Scientist: The target is a DUF1874 domain-containing protein from Bacteria, possibly one domain of a longer chain. The binder is an antibody Fv, with chains VH and VL.
Target sequence: MQPISTTPASLPIGIFNGTVVTTDGLYRVQQISVEAARALVSNQAITSAVGHQAAAHLISEILGVFVAENRIQFIQQPGQLAIAIKLNIRPPEGAVLSKEEMLSIGYTLRLIERLE
Starting design: VH: EVQLQESGAELMKPGASVKISCKATGYSILVIYMEWIKQRPGHSLEWIGEIFPDSGQAYYNEKVKGKVTFTADASSNTAYMQLSSLTSEDSAVYYCARDLAGDTYWGQGTTLTVSS VL: DIELTQSPATLSVTPGDSVSLSCRASQSVEKRLHWYQQKSHESPRLLIKYVSRSASGIPSRFSGSGSGTDFTLSINSVETEDFGVYFCQQTYGNTATFGGGTKLDIK

Backbone model:
């Protein structure tokens, strides 16, 4: 029986708030600009693991695509991409921030590729 | 569809410099490293190095330090490799390549001939 | 640099034969060993990444195995389109390196 060939690029890009991966593996990690992150997500399916509504809204504004609130543990698969967003200040749960307040929150974006 | 289109063949004299281009279509070069590979006739492949266009960070094979410089231009979605002080040892086909999560693409190759 | 030694240098076969190509590293590269195919006058094509993970669109007759220092690319039932040169590559060291290649010729 011939094994089915799958392409890692068909897996949705994981979006999560934080700095750590949850599974042992081989990873390549790069800090990326907003421009690079937006380019990446604009033509790809995504899956959210952002657990707070205010954070999900802010991350949606940063990435230029809809990122839903979804309280799950993100388990990154071999060959899957993820974007980790580290917010400098986590908005309080339930907070409604003005656009100006959201834009003042600093953040770091990292592209995480799980190789193995 | 992702494509890497390299500049045309070059015929150069010893001591000159040349700049080879690699234009990407179907994706933004900002999202991943661009690699450069050399192949002399009848020889194996030789990794020259890579650049992360988003940051401009480049890594070079120790054997080519001082010979090769990588640059990239986001607005034209093009990566460049410049070779200086050309000798007959630089006659080869030069490839650009990109691998994102196992999804790989190679340019068609640029033939460089250095002859007196 | 980590040296990769491929054997045999040339392998002559008839379509339908099954073959194994060897790559030996001068030190452990763990599982950071990849296989490429290059046909005459073409760019290399990735076949296998990380020892055994097939690249997109690669026929299932190609498979890889091994770890550490000894690696094998297997081609089950070679087809006429498979003739060309096969290279292994390691990405464990700071400088990626390629083996010298195995040429797969039609008998």
């Amino acid at each position: 029986m011939q094994p089915i060939s799958t392409t890692p690029a068909s897996l949705p890009i994981g979006i999560f708030n934080g700095t750590v991966v949850t599974t042992d593996g081989l990873y390549r990690v790069q800090q990326i600009s907003v421009e690079a992150a937006r380019a990446l997500v604009s033509n790809q399916a995504i899956t959210s693991a952002v657990g707070h509504q205010a954070a999900a809204h802010l991350i949606s504004e940063i990435l230029g695509v809809f990122v839903a609130e979804n309280r799950i543990q993100f388990i990154q698969q071999p060959g899957q991409l993820a974007i980790a967003i580290k917010l400098n200040i986590r908005p309080p749960e339930g907070a409604v921030l003005s656009k100006e307040e959201m834009l003042s929150i600093g953040y770091t974006l990292r592209l995480i590729e799980r190789l193995e | 569809e992702v494509q890497l289109q390299e500049s045309g063949a070059e015929l150069m004299k010893p001591g000159a410099s040349v700049k080879i281009s690699c234009k990407a279509t179907g994706y933004s070069i900002l999202v991943i490293y661009m690699e450069w590979i050399k192949q002399r006739p009848g020889h194996s492949l030789e990794w020259i190095g890579e650049i992360f266009p988003d940051s401009g960070q480049a890594y070079y094979n120790e054997k080519v330090k001082g010979k090769v410089t990588f640059t990239a231009d986001a607005s034209s979605n093009t990566a460049y490799m410049q070779l200086s002080s050309l000798t007959s040892e630089d006659s080869a086909v030069y490839y650009c390549a990109r691998d994102l999560a196992g999804d790989t693409y190679w340019g068609q190759g640029t033939t460089l001939t250095v002859s007196s | 640099d980590i040296e990769l030694t491929q054997s045999p240098a040339t392998l002559s076969v008839t379509p339908g034969d099954s073959v194994s190509l060897s790559c030996r590293a001068s030190q452990s590269v763990e599982k950071r060993l990849h296989w490429y195919q290059q046909k005459s006058h073409e760019s290399p094509r990735l076949l296998i990444k990380y020892v055994s993970r097939s690249a997109s669109g690669i026929p299932s007759r190609f498979s890889g195995s091994g770890s550490g220092t000894d690696f094998t690319l297997s081609i089950n039932s070679v087809e006429t389109e498979d003739f060309g040169v096969y290279f292994c590559q390691q990405t464990y060291g700071n400088t990626a390196t390629f083996g010298g290649g195995t040429k797969l010729d039609i008998k």
Residues are numbered sequentially along each chain shown. Where does the antibody sit?

Colleague: On a mixed surface. Target strands supply L26, R28, Q30, L81, L111, E113, L115 and E116, a helix adds E35, A36, A39 and L40, and nearby loops contribute residues such as I32 and S33. So oily patches lie beside charges of both signs. The structures and the shifts in binding are all computed; nobody has measured them.

Scientist: In the first trial, A to H at position 101 of VH, in CDR-H3, how does the variant fare against the best design so far, which is still the start?

Colleague: It is predicted to fare worse, so the start stays. VH A101 touches target L81 and makes a hydrogen bond to target E113 through its own backbone. H101 still touches L81, but that bond is gone and the pose moves. Histidine's extra bulk probably disturbs a tight spot.

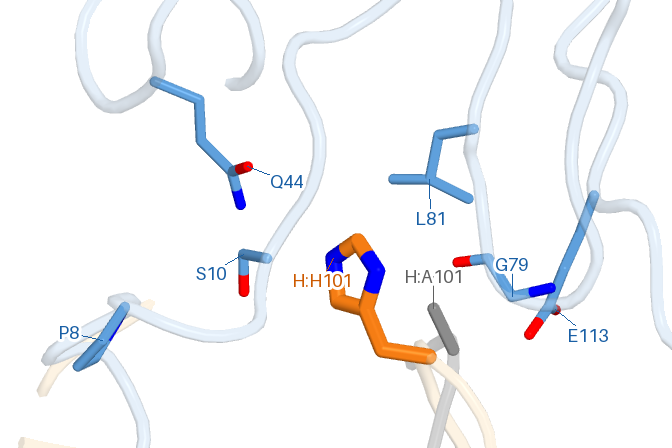
VH A101 to H, with the old side chain gray, the new one orange and target residues, including L81 and E113, blue. Dashes in these pictures mark polar contacts in a single prediction; the text follows the consensus of the predictions, so the two can differ.

Scientist: Does R to S at position 53 of VL, in CDR-L2, improve complementarity with the target?

Colleague: No, predicted binding worsens, and the start remains the best design so far. The side chain of VL R53 hydrogen-bonds to the backbone of target L115. S53 has no lasting contact with the target, and the pose shifts. Serine is likely too short to replace the arginine.

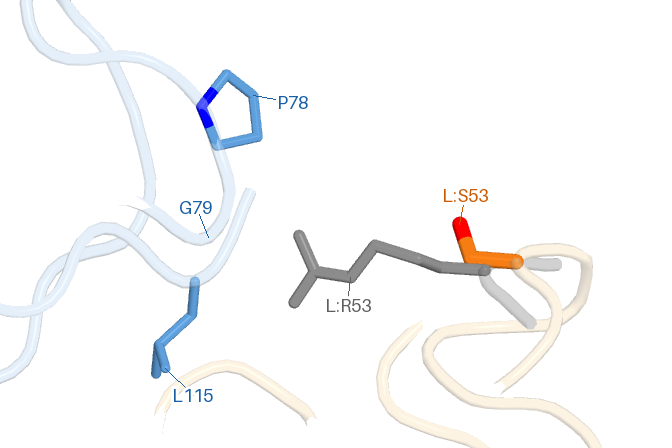
VL R53 to S, drawn with target P78, G79 and L115.

Scientist: Suppose G to H at position 102 of VH, in CDR-H3, were built. Would it beat the best design so far?

Colleague: Probably not; it is predicted to fall short, and the change is dropped. VH G102 has no lasting target contact, whereas H102 rests against target G79. The pose shifts too, so the added contact doesn't pay. A large side chain may simply be too much here.

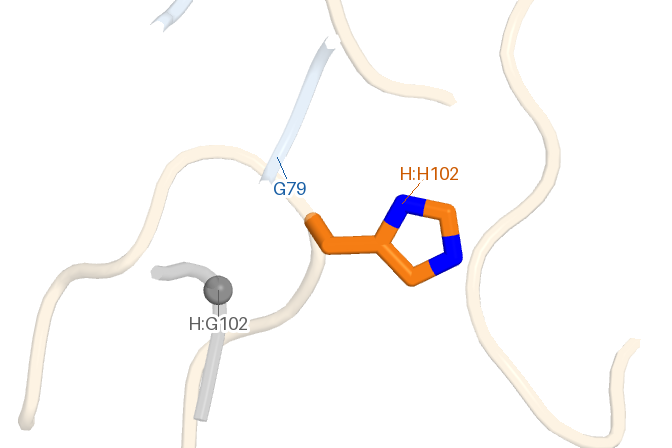
VH G102 to H, drawn with target G79.

Scientist: Does binding survive two changes in VH made together, E to V at position 50 in CDR-H2 and G to S at position 102?

Colleague: No, it is predicted to weaken greatly, and neither change is kept. VH E50 forms a salt bridge with target R28, and uncharged valine can't. G102 has no steady contact to lose. The variant gets no trustworthy docked structure, so its new contacts are unknown, and the pair can't be split. Losing the charge is a plausible part of the cause.

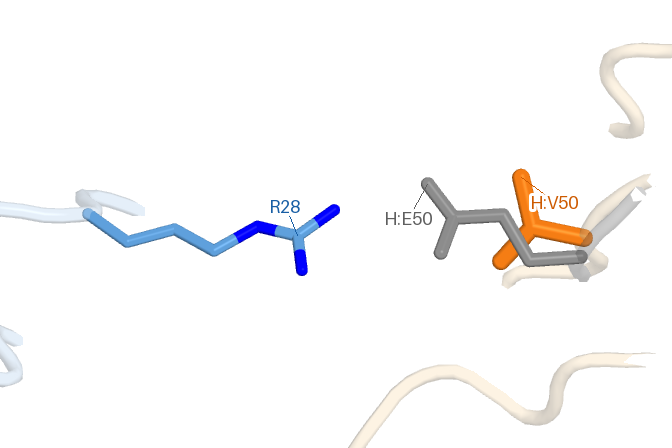
VH E50 to V, laid onto the earlier design's pose, with target R28.

Scientist: With L to H at position 30 of VH, in CDR-H1, does the binder become less sticky toward the target?

Colleague: Yes, much less sticky by prediction, so L30 stays. It lies against target E35 and A36. With histidine, the model can't place the antibody reliably. A more polar side chain probably suits the oily contact with A36 less well than leucine.

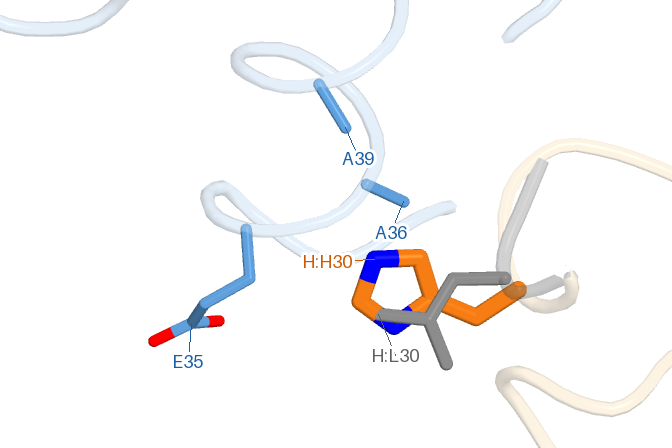
VH L30 to H, drawn with target E35, A36 and A39.

Scientist: How does Y to Q at position 33 of VH, also in CDR-H1, fare against the best design so far?

Colleague: Far worse, according to the prediction, and the start still stands. VH Y33 lies against target R28 and hydrogen-bonds to target Q30. The glutamine variant yields no dependable pose to compare. Glutamine is polar but has no aromatic ring, which may be what this spot misses.

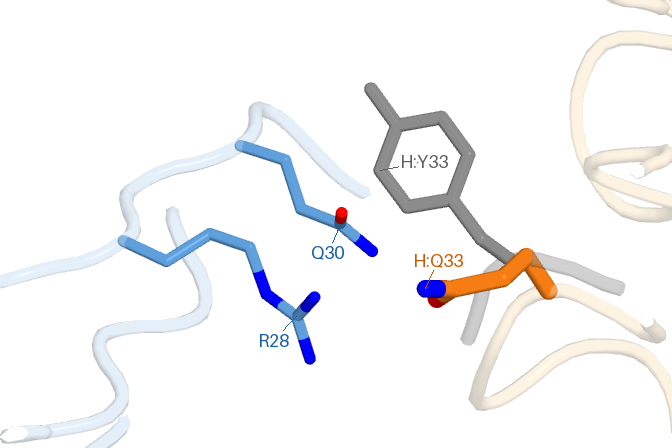
VH Y33 to Q, drawn with target R28 and Q30.

Scientist: Do I to V at position 32 in CDR-H1 and L to R at position 100 in CDR-H3, both in VH, improve complementarity?

Colleague: Yes, predicted binding improves, and both changes are carried forward as the new best design so far. VH I32 only grazes target E113, and V32 has no steady contact. R100 keeps leucine's contact with target L81. Elsewhere the pose shifts: VH V31 now meets target A36, VH A101 moves from L81 to target G79, and VL R53 gains a salt bridge with target E116. That new charge pairing may help, but the trial can't say which change earns the credit.

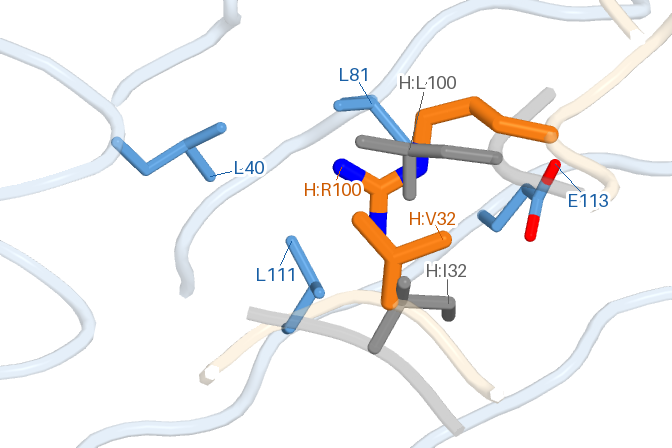
VH L100 to R and I32 to V, drawn with target L40, L81, L111 and E113.

Scientist: If R to H at position 100 and G to Q at position 102, both in VH CDR-H3, were built together, would they beat that design?

Colleague: Probably not; they are predicted to fall far short, and neither is adopted. VH R100 touches target L81, while G102 touches nothing steadily. No convincing pose emerges for the pair, so the loss can't be traced to one of them. It does echo the earlier drop when G102 alone became histidine, so bulk at 102 is one suspect.

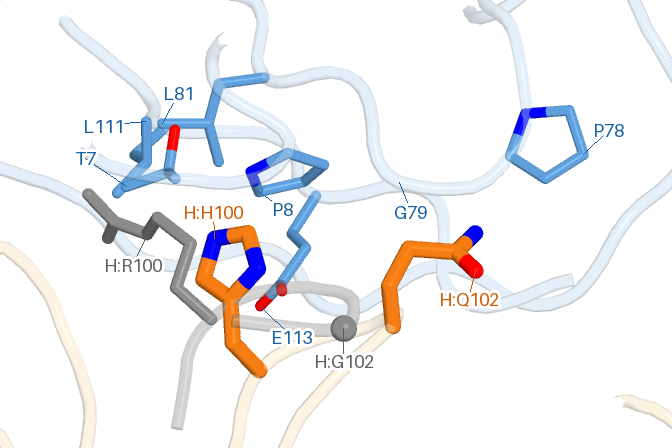
VH R100 to H and G102 to Q, with target residues including G79, L81 and E113.

Scientist: Does binding survive R to L at position 100 of VH together with R to E at position 32 of VL, in CDR-L1?

Colleague: No, it is predicted to weaken, so both arginines stay. VH L100 still touches target L81, and VL E32 still touches target L26, as the arginines do. What disappears is the contact between VH A101 and target G79, as the pose shifts. Reversing the charge at VL 32 could matter, but the two changes can't be separated.

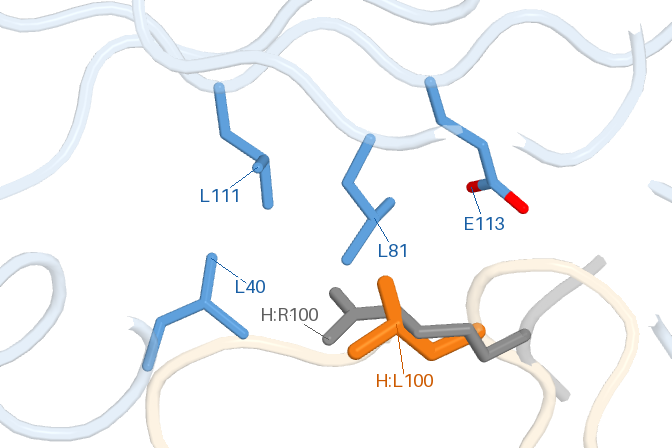
VH R100 to L, drawn with target L40, L81, L111 and E113.

Scientist: With D to Y at position 103 of VH, near the end of CDR-H3, does the binder become less sticky?

Colleague: Yes, far less sticky by prediction, and D103 is retained. It makes no steady target contact, so the interface doesn't explain the size of the loss. The tyrosine variant has no credible pose either. Perhaps a bulky, uncharged residue upsets the loop itself.

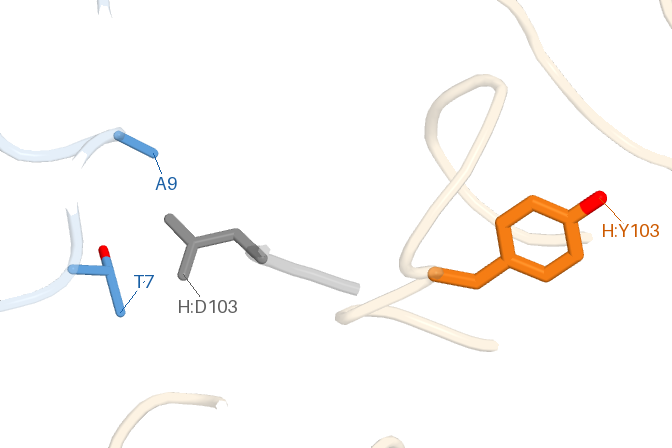
VH D103 to Y, laid onto the earlier design's pose, with target T7 and A9.

Scientist: How does S to R at position 56 of VL, in CDR-L2, fare?

Colleague: About equally, by prediction, so the best design so far doesn't change. VL S56 only brushes target T7, and R56 only brushes target A9. Swapping one faint contact for another probably gives the added size and charge little to work with.

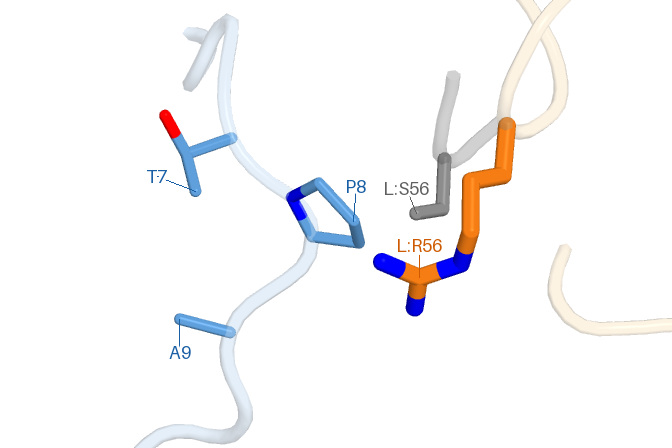
VL S56 to R, drawn with target T7, P8 and A9.

Scientist: Back at position 103 of VH, does D to G improve complementarity?

Colleague: No, predicted binding worsens greatly, and aspartate stays again. G103 just grazes target T6. The pose moves: VH E35 and W47 now meet target M1, VL H34 meets target P3, and VH A101 loses target G79. Tyrosine is large and glycine tiny, yet both fail in the model. What they share is the loss of aspartate's charge, which may support the loop.

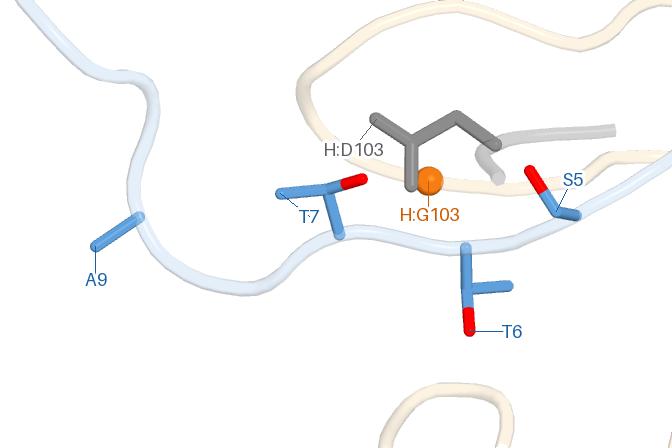
VH D103 to G, drawn with target S5, T6, T7 and A9.

Scientist: Would L to E at position 30 and A to P at position 101, both in VH, beat the best design so far if built together?

Colleague: Probably not; the pair is predicted to fall far short and is set aside. VH E30 keeps target A36 but loses target E35, where two negative charges would likely repel. P101 touches target G79 and L115 but loses the backbone hydrogen bond to target E113. VH R100 also leaves target L81, and VL R53 loses its salt bridge with target E116. The blame can't be divided.

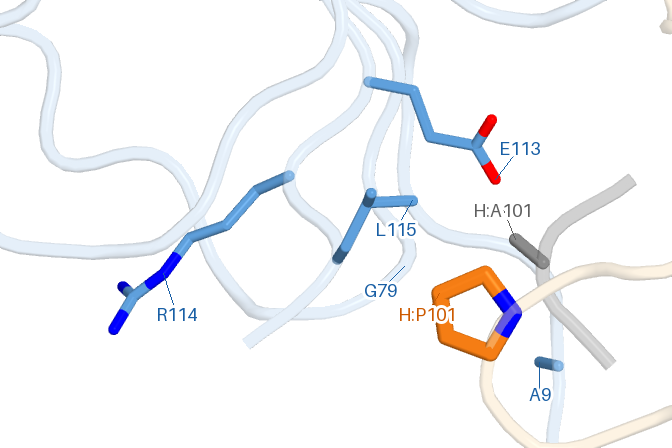
VH A101 to P, with target residues including G79, E113 and L115.

Scientist: Does binding survive D to N at position 99 of VH, in CDR-H3?

Colleague: Yes, and it is predicted to improve, so N99 joins the best design so far. VH D99 has no steady target contact, while N99 hydrogen-bonds to target R28. That new polar contact is the likeliest reason for the gain.

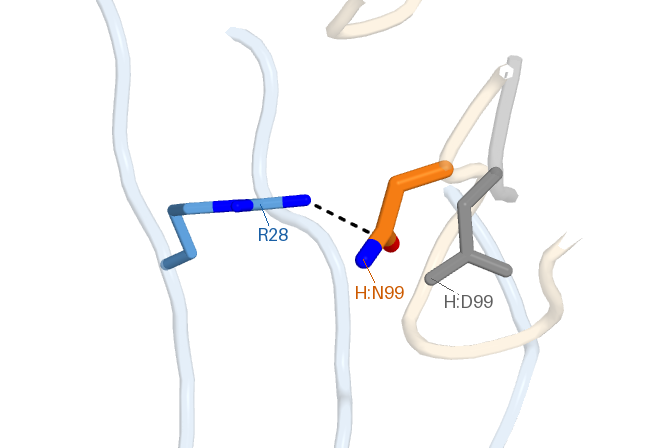
VH D99 to N, drawn with target R28.

Scientist: With Q to N at position 57 of VH, in CDR-H2, does the binder become less sticky?

Colleague: No, about equally sticky by prediction, so Q57 is kept. Neither residue touches the target steadily. Oddly, the salt bridge between VH E50 and target R28 drops out of this model without a clear penalty, and the contacts don't explain why.

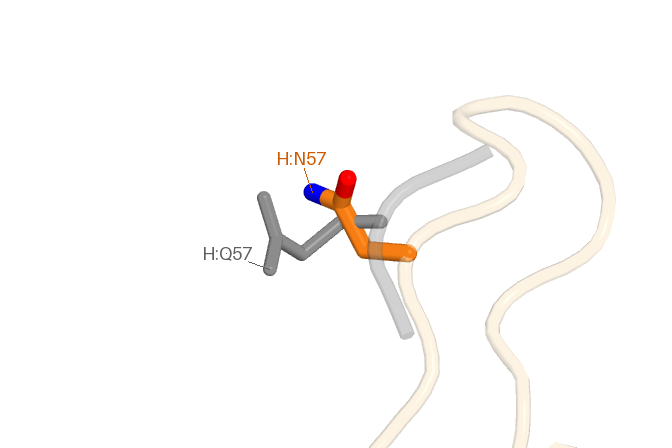
VH Q57 to N, with no target residue close enough to be drawn.

Scientist: How does G to S at position 93 of VL, in CDR-L3, fare?

Colleague: Worse, by prediction, and G93 remains. Neither residue has a steady target contact. But VH Y33 no longer lies against target Q30, and VH N99 loses its hydrogen bond to target R28. Those losses fit the drop, though how serine causes them isn't clear.

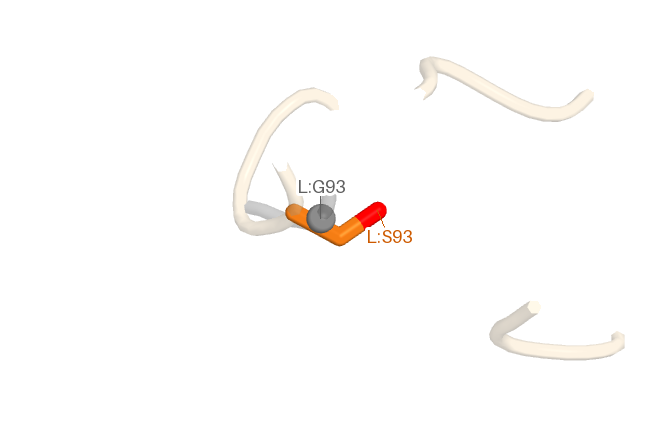
VL G93 to S, with no target residue close enough to be drawn.

Scientist: Does V to P at position 31 of VH, in CDR-H1, improve complementarity?

Colleague: Yes, predicted binding improves, and P31 is carried forward in the new best design so far. Both residues touch target A36 and L40, and both are nonpolar, which suits that patch. The contacts don't show where the gain comes from.

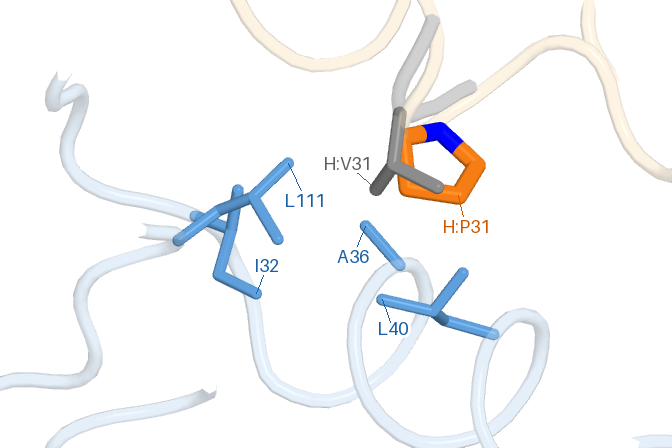
VH V31 to P, drawn with target I32, A36, L40 and L111.

Scientist: And if Y to D at position 33 of VH were built, would it beat that design?

Colleague: Probably not; it is predicted to fall far short, so Y33 stays. D33 gains a salt bridge with target R28, but the contacts with target Q30 are lost, as is the hydrogen bond from VH N99 to R28. Like glutamine, aspartate lacks the aromatic ring, and a charge pairing doesn't seem to make up for it.

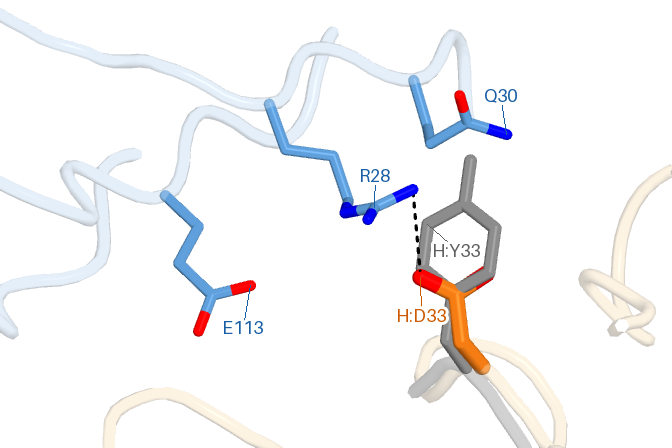
VH Y33 to D, drawn with target R28, Q30 and E113.

Scientist: That was the last trial. Which design is best overall?

Colleague: The one with P31, V32, N99 and R100 in VH and VL untouched. It is predicted to bind far better than the start, though whether it really binds is unknown.
Final design: VH: EVQLQESGAELMKPGASVKISCKATGYSILPVYMEWIKQRPGHSLEWIGEIFPDSGQAYYNEKVKGKVTFTADASSNTAYMQLSSLTSEDSAVYYCARNRAGDTYWGQGTTLTVSS VL: DIELTQSPATLSVTPGDSVSLSCRASQSVEKRLHWYQQKSHESPRLLIKYVSRSASGIPSRFSGSGSGTDFTLSINSVETEDFGVYFCQQTYGNTATFGGGTKLDIK

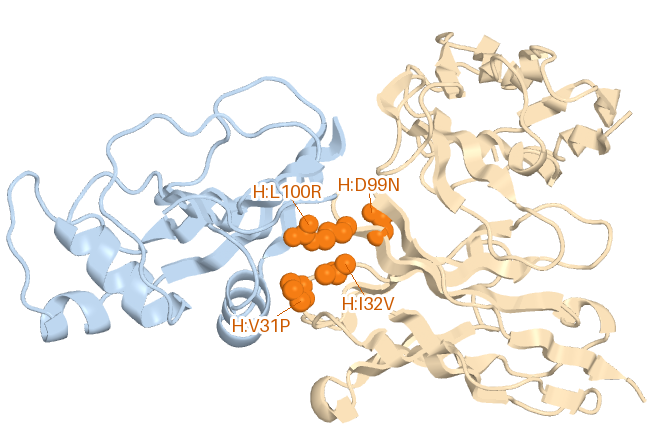
The whole final complex, target pale blue and binder pale orange, with side chains that differ from the start as orange spheres.

Scientist: So what does this target want from a binder?

Colleague: The predictions favor oily side chains in CDR-H1 against the target's helix: leucine at VH 30, and proline over valine at VH 31, beside A36 and L40. They favor tyrosine at VH 33, by R28 and Q30; neither a polar nor a charged substitute serves there.

Scientist: And the charged and polar positions?

Colleague: Asparagine at VH 99 is favored for its bond to target R28. VH E50 pairs with R28 too, but its importance is unsettled: the valine swap came with another change, and the Q57 variant lost the pairing at no clear cost. VH D54 hydrogen-bonds to target S33 but was never varied. In VL, arginine at 53 is favored, reaching the L115 backbone and, in the final model, E116.

Scientist: What should a designer avoid?

Colleague: In CDR-H3, avoid replacing the small alanine at VH 101, whose backbone bonds to target E113; histidine alone was worse, and proline failed alongside another change. Keep glycine at VH 102, since histidine alone hurt, and keep aspartate at VH 103 even though it touches nothing steadily. Arginine at VH 100 looks favorable, but it was never tested alone. And an extra contact isn't proof of a better binder: H102 and D33 each gained one and were still predicted to lose.